Reading a Nanobody Interface on a Peroxiredoxin

The starting design is a nanobody that sits across two helical stretches of a peroxiredoxin from unclassified Candidatus Aminicenantes. Every structure and outcome here is a computed estimate, and none has been measured.

Target: MAKKMVLALASSGVEKLTVGGIILSGAVAQDMEVKVFLLLGGAYAFRKDVADKIQDPGEAHYNKEELLNGFQRANVPYWLDYYKQAKELGNVTFLLCGTAGKIWISDKPEDFVDLVDEVCGIGEYISSIEEADFHIII

Starting nanobody: EVQLVESGGGLVQAGGSLGLSCSASGLTNGFYFTGWYRQAPGKQREFVARIFSIGVIDYADTVKGRFTISRDNAKNTVYLQMNSLKPEDTAVYYCSSRVSKDLYYWGQGTLVTVSS

Structure prediction before any mutation:
Amino acid sequence: MAKKMVLALASSGVEKLTVGGIILSGAVAQDMEVKVFLLLGGAYAFRKDVADKIQDPGEAHYNKEELLNGFQRANVPYWLDYYKQAKELGNVTFLLCGTAGKIWISDKPEDFVDLVDEVCGIGEYISSIEEADFHIII
Amino acid sequence: EVQLVESGGGLVQAGGSLGLSCSASGLTNGFYFTGWYRQAPGKQREFVARIFSIGVIDYADTVKGRFTISRDNAKNTVYLQMNSLKPEDTAVYYCSSRVSKDLYYWGQGTLVTVSS
């Protein structure tokens, strides 16, 4: 049976979103079933009007120019491409926390990028962690 | 339909180098990954290295620092440069591409023999 991962995105810093995408890519390559939960920072980052414009680090001491130049040298793509790739290549479901969505704009999937599959509450998140082989919050 | 053809296998001395190529046809614009796997006699097939169409690279611990995977998009070809070869690297090396959650393609394999 395929192993199950819960990946929770609580941050909207470009470095955190990128690391989350890299982890998700690895899980897909290992044939894992993954649920990606969009918590506060993830819900912000996945808004239609935001997702293509995130370049700022969340970590206060990072130099933005140095980080972005480093991404370019290492051929790191824009963070959202990891999640698009994972959805196409793997068994990945994206779940928006309804409260987190409302904090930023709404709990309506049409206000978020097409990757978002469902709206959920904390109960589904907790139940999913109970079933998971791996759980990561970033 | 995707077809994968490996080349570059052969006999090499321990400590030497060898480059493998995987020529792909039928891969389209989009997301996929291509990787190298190897199978030594009497062993299970094991992951060596992979590269995603968007550039993410992953290596098995046993080859990190010695092997390098790369891609030439213009030629639709993935390369595996193998340096500091050891006798335990002797195996049939297979190229494989995953193009969707349910679909893998495999090449026929190319033999690499590392003599002491």

Residues are numbered sequentially along each chain, without antibody conventions. In the nanobody's CDR1 loop, F31 lies against the target helix bearing K84, Q85, E88 and L89, while F33 meets target A29 on the other helix. In CDR2, F52 spans both helices, I54 and V56 rest near target Y82, and R50 hydrogen bonds to the backbone of target A29. CDR3 adds a salt bridge from R98 to target D31 and a backbone hydrogen bond from K101 to target L89.

Each trial edits the nanobody and is compared with the baseline, the best design so far.

Trial 1 is F31Q. The phenylalanine rests on target K84, Q85, E88 and L89. How does a polar amide fare there?

Result: The variant ranks lower, and no reliable pose emerges. Even charged residues have greasy carbon stems, which the ring probably covers better than glutamine can.

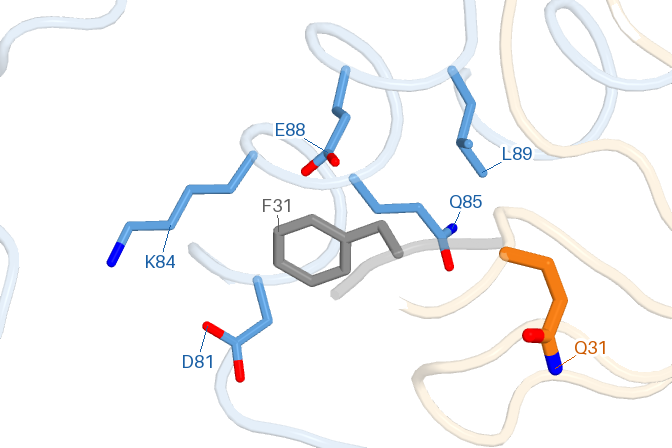
F31Q laid onto the baseline pose beside target D81, K84, Q85, E88 and L89, with the old side chain gray, the new one orange and the target blue. Each close-up shows one of several predicted models, with close polar atoms joined by dashes; only those that persist from model to model count as bonds in the text.

Trial 2 is F52N. This ring touches target S25, A29, Q85 and L89. What happens with a small, polar asparagine?

Result: It underperforms in silico and has no dependable placement. The spot between the helices likely disfavors a polar group, which must give up water to enter.

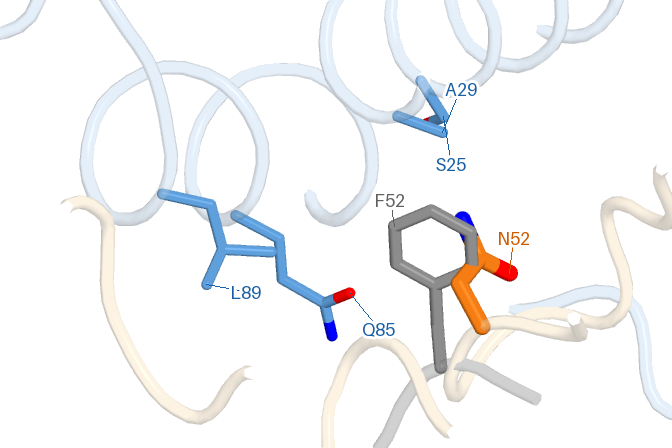
F52N with target S25, A29, Q85 and L89.

Trial 3 is Y32N+F52P. In CDR1, Y32 only grazes target Q85 and L89, while F52 bridges the helices. What do asparagine and proline do together?

Result: The ranking is about level. N32 remains peripheral, P52 just brushes target Q85, and V56 leaves target Y82. New hydrogen bonds from S53 and the I54 backbone to target Q85, plus F33 packing on target V28, may compensate.

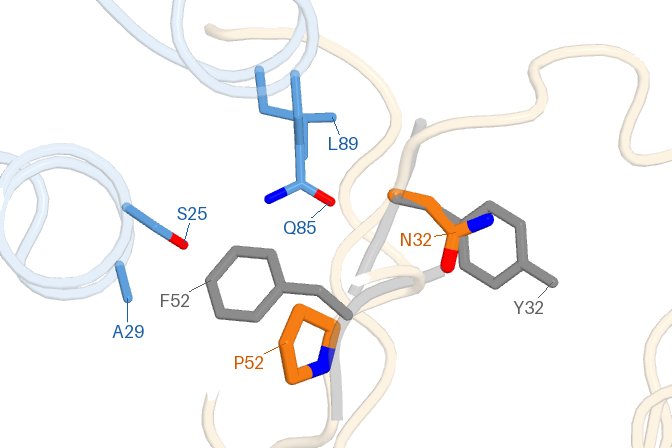
Y32N+F52P with target S25, A29, Q85 and L89.

Trial 4 is F31L. How does a smaller nonpolar side chain compare with the ring on target K84, Q85, E88 and L89?

Result: The two rank about equally. L31 makes no lasting contact, and the pose shifts: I54 trades target D81 and Q85 for N75, V56 moves to target S25, and S53 meets target Y82. The tie may reflect this rearrangement more than leucine's fit.

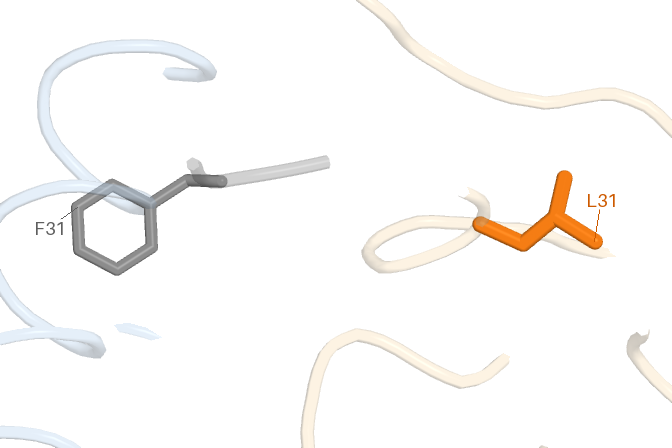
F31L, with the old binder laid onto the new pose and no target residue close enough to draw.

Trial 5 is F31W. What does a larger ring do on that same patch, from target K84 to L89?

Result: The design neither gains nor loses appreciably. W31 covers target D81, K84, Q85 and E88 but misses L89, and F33 loses target A29. The extra bulk seems to move the contact without improving it.

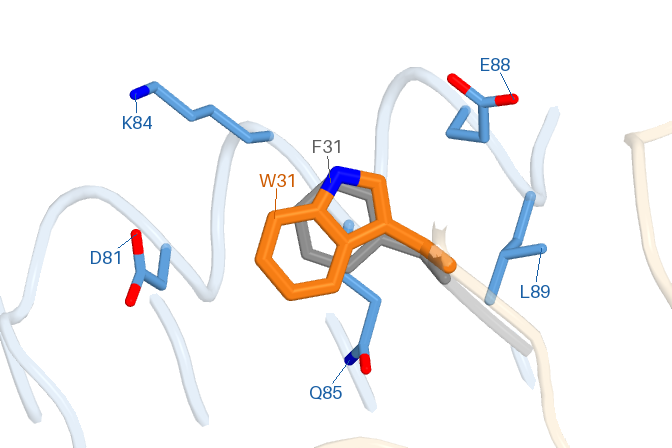
F31W with target D81, K84, Q85, E88 and L89.

Trial 6 is V56T. The valine leans on target Y82. What follows when a hydroxyl replaces one methyl group?

Result: The variant outperforms the baseline in silico and replaces it. T56 now lies against target S25, a polar neighbor that plausibly suits threonine.

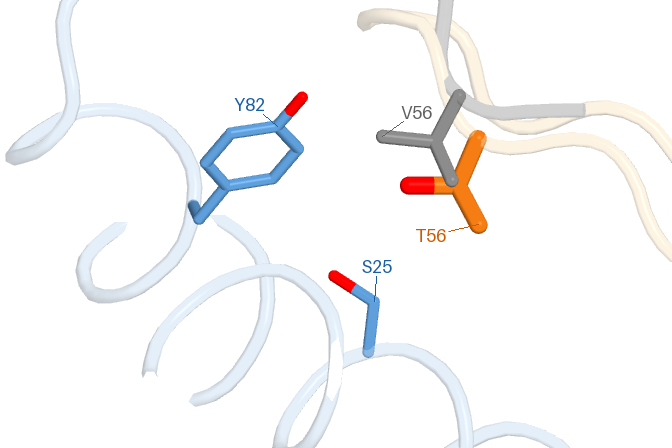
V56T with target S25 and Y82.

Trial 7 is F33Y+K101H. In this baseline, F33 only skims target L89, and K101 rests on target G90. How do an added hydroxyl and a histidine fare?

Result: The pair ranks far lower, with no trustworthy pose. Either edit could be responsible, and the contacts do not tell which.

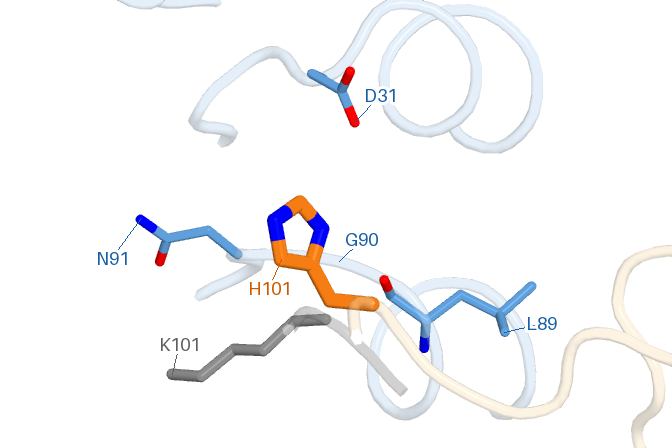
K101H with target D31, L89, G90 and N91.

Trial 8 is F31Y. F31 still covers target K84, Q85, E88 and L89. What does a hydroxyl on its ring change?

Result: Predicted binding is much worse, and the pose becomes uncertain. Since tryptophan was tolerated, size alone is an unlikely cause. The polar tip may lack a suitable partner.

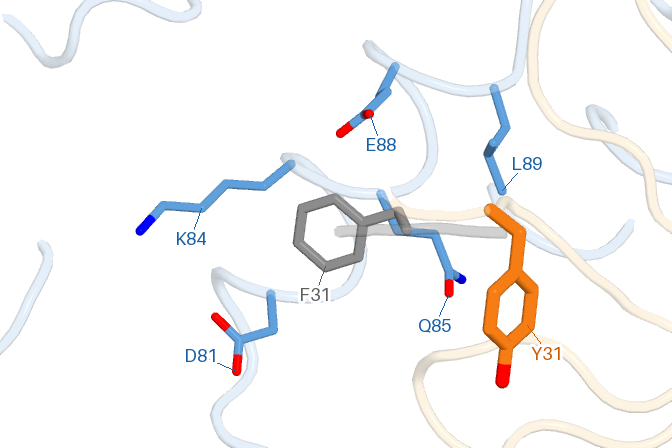
F31Y laid onto the baseline pose beside target D81, K84, Q85, E88 and L89.

Trial 9 is F31K+T56W. F31 lies by target K84 and E88, and T56 touches target S25. What comes of a positive charge at one site and a bulky ring at the other?

Result: The design is far inferior by the score and finds no settled pose. Lysine might be repelled by target K84, or tryptophan might crowd target S25, but neither edit is isolated.

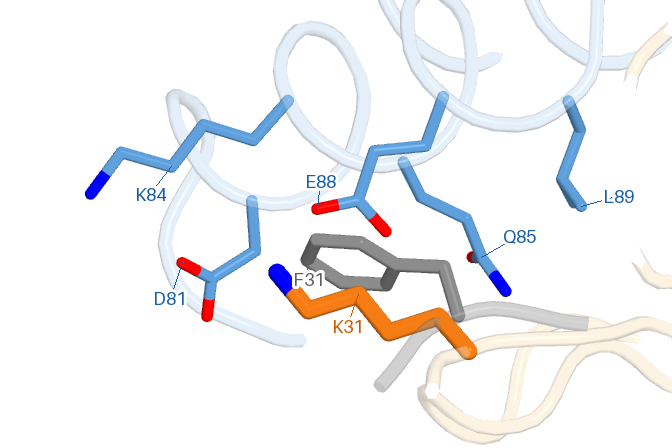
F31K with target D81, K84, Q85, E88 and L89.

Trial 10 is F33L. The ring has only a glancing contact with target L89. How does leucine compare?

Result: It ranks higher and becomes the baseline. L33 sits against target A29 and S53 hydrogen bonds to target Q85, though I54 loses target Y82. A smaller side chain may let the loops settle more comfortably.

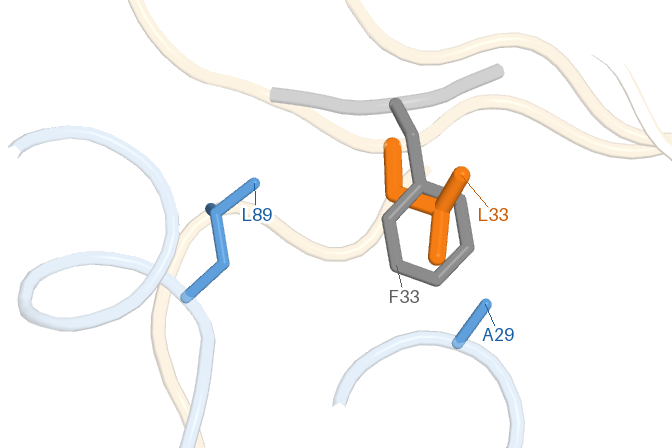
F33L with target A29 and L89.

Trial 11 is G30R. This CDR1 glycine has no regular contact with the target. What does a long, positive side chain do here?

Result: The variant is predicted to bind better, so the edit is kept. R30 forms a salt bridge with target D81, which apparently outweighs repulsion from nearby target K84.

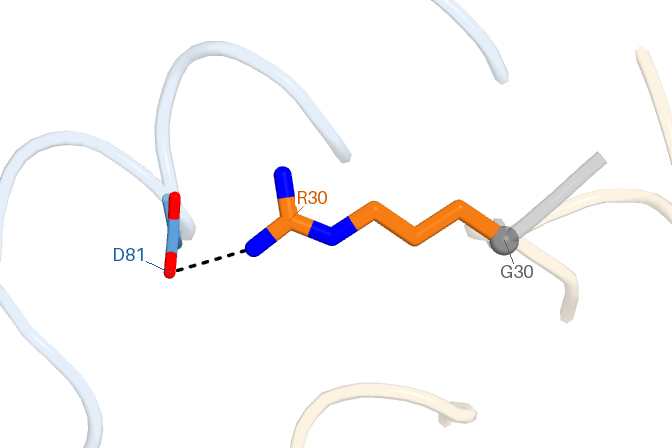
G30R with target D81.

Trial 12 returns to F52N. The ring now touches target V28 as well as S25, A29, Q85 and L89. How does asparagine fare in this setting?

Result: It underperforms by a wide margin in silico, again without a reliable pose. The repeat supports the inference that this largely nonpolar spot suits an amide poorly.

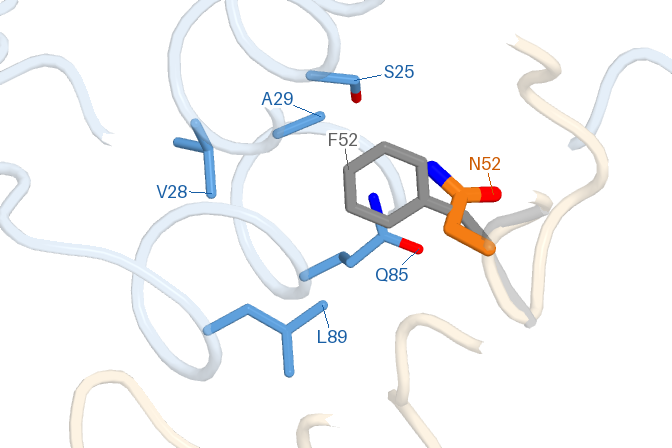
F52N with target S25, V28, A29, Q85 and L89.

Trial 13 is I54L+D58Y. I54 rests on target P77, Y82 and Q85, with a backbone hydrogen bond to Q85, while D58 in CDR2 hardly reaches target Q30. What do a reshaped branch and a ring in place of an acid bring?

Result: The pair is superior by the score, and both edits carry forward. L54 keeps those contacts and adds target D81, while Y58 covers target A29 and Q30. Elsewhere, R50 forms a salt bridge with target D31, T56 hydrogen bonds to target S25, and F31 reaches target D81. L33, F52 and R98 lose their links to target A29, S25 and V28, respectively. Broader coverage may explain the gain, but neither edit can be credited alone.

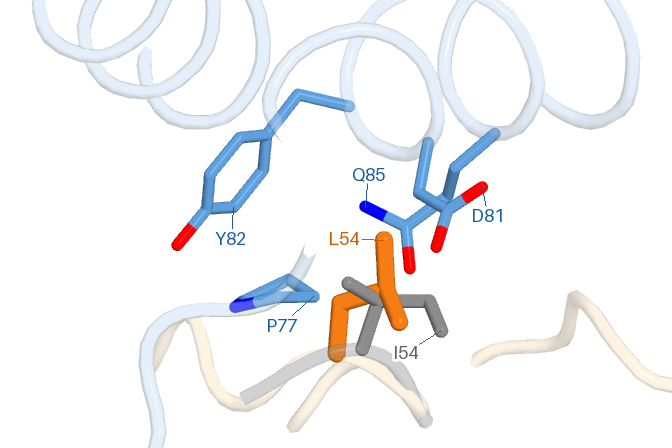
I54L with target P77, D81, Y82 and Q85.

Trial 14 is L33Q. The leucine now only brushes target L89. Does polarity matter here?

Result: The ranking hardly moves. Q33 is just as loosely engaged, suggesting that this position now contributes little directly.

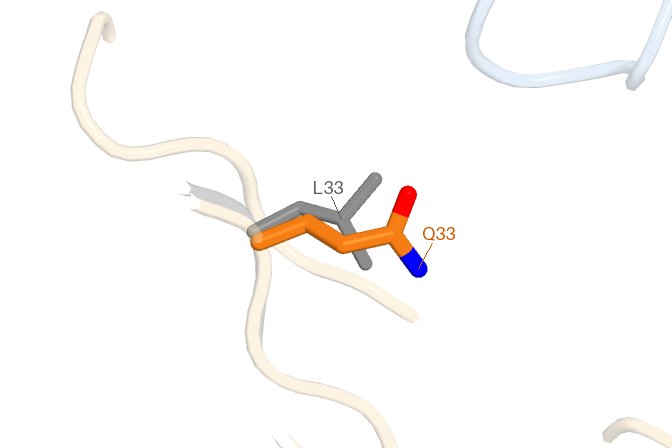
L33Q, with no target residue close enough to draw.

Trial 15 is F31N. The ring currently lies on target D81, K84 and Q85. How does a short amide compare?

Result: Asparagine is predicted to bind worse. N31 hydrogen bonds to target E88 and touches Q85 and L89, but that exposed bond probably cannot repay the lost nonpolar surface.

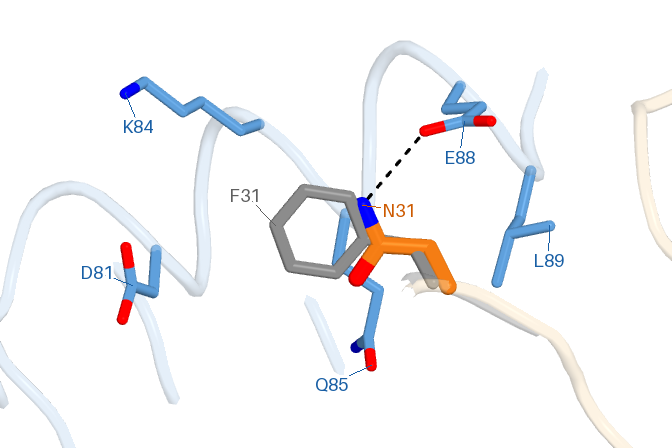
F31N with target D81, K84, Q85, E88 and L89.

Trial 16 is K101G. The lysine rests on target G90, and its backbone now hydrogen bonds to that of target E88. What happens without the side chain?

Result: The design ranks far lower and cannot be placed with confidence. Glycine removes packing and charge, and its flexibility may loosen the loop that presents the backbone bond.

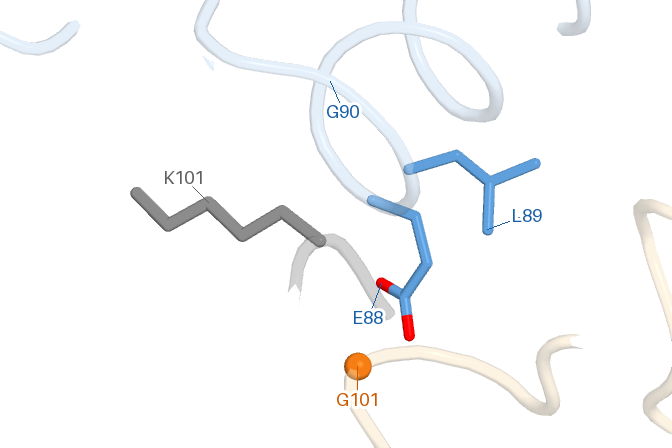
K101G laid onto the baseline pose beside target E88, L89 and G90.

Trial 17 is L54Q. The leucine contacts target P77, D81, Y82 and Q85. What does a polar side chain of similar size do?

Result: It is markedly inferior by the score. Q54 touches and hydrogen bonds to target Q85 but leaves P77, D81 and Y82. S53 and T56 also lose their hydrogen bonds, and gains by F31, F52 and R98 do not make up the difference. The target's proline and tyrosine rings likely need a nonpolar partner.

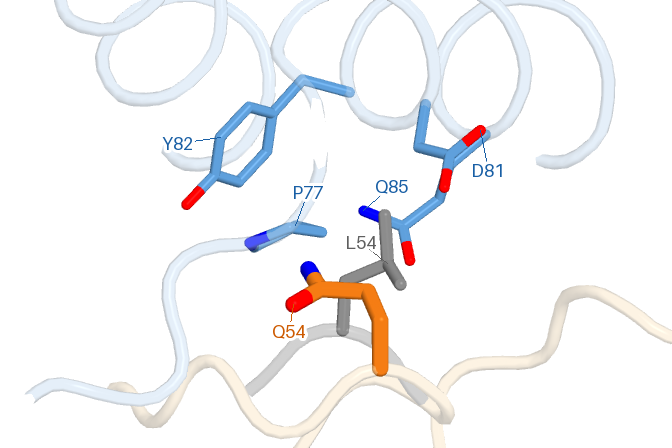
L54Q with target P77, D81, Y82 and Q85.

Trial 18 is F52L. The ring sits among target V28, A29, Q85 and L89. How does a smaller, branched hydrocarbon fare?

Result: Leucine ranks higher and is kept. L52 touches only target A29 and Q85, while F31 shifts from target D81 to L89 and S53 now bonds to target Q85 through its backbone. Leucine may preserve nonpolar character while easing the fit, though the contacts alone do not explain the gain.

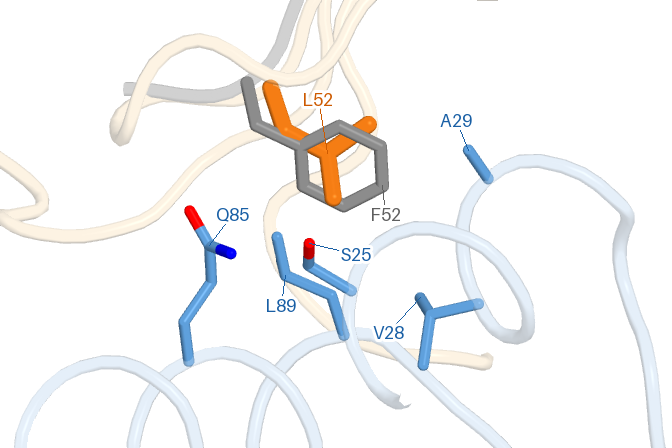
F52L with target S25, V28, A29, Q85 and L89.

The best design overall carries G30R+F33L+F52L+I54L+T56 in place of V56, together with D58Y. It ranks far above the start, and its interface is predicted with confidence.

Final nanobody: EVQLVESGGGLVQAGGSLGLSCSASGLTNRFYLTGWYRQAPGKQREFVARILSLGTIYYADTVKGRFTISRDNAKNTVYLQMNSLKPEDTAVYYCSSRVSKDLYYWGQGTLVTVSS

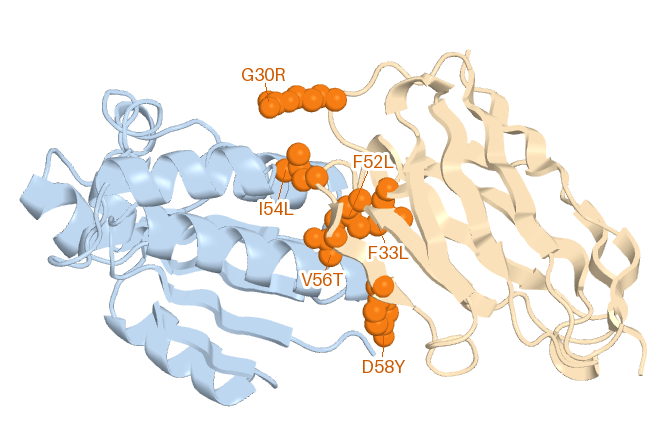
The final complex, with the target pale blue, the nanobody pale orange and the changed side chains as orange spheres.

The predictions favor a nonpolar center gathered around target Q85: phenylalanine at nanobody position 31 over target K84 and L89, leucine at 52 against target A29, and leucine at 54 on target P77 and Y82. The backbones of nanobody residues 53 and 54 supply hydrogen bonds to target Q85.

Around that center, they favor arginine at 30 for target D81 and threonine at 56 for target S25. Tyrosine at 58 covers target A29 and Q30, though it was tried only alongside I54L. R50 and R98, never varied, pair with target D31. Position 33 accepts leucine or glutamine, and lysine is best retained at 101.

The changes to avoid are amides at 31, 52 and 54, tyrosine at 31, and glycine at 101. On this target, a new hydrogen bond is not predicted to repay the loss of a well-placed nonpolar side chain.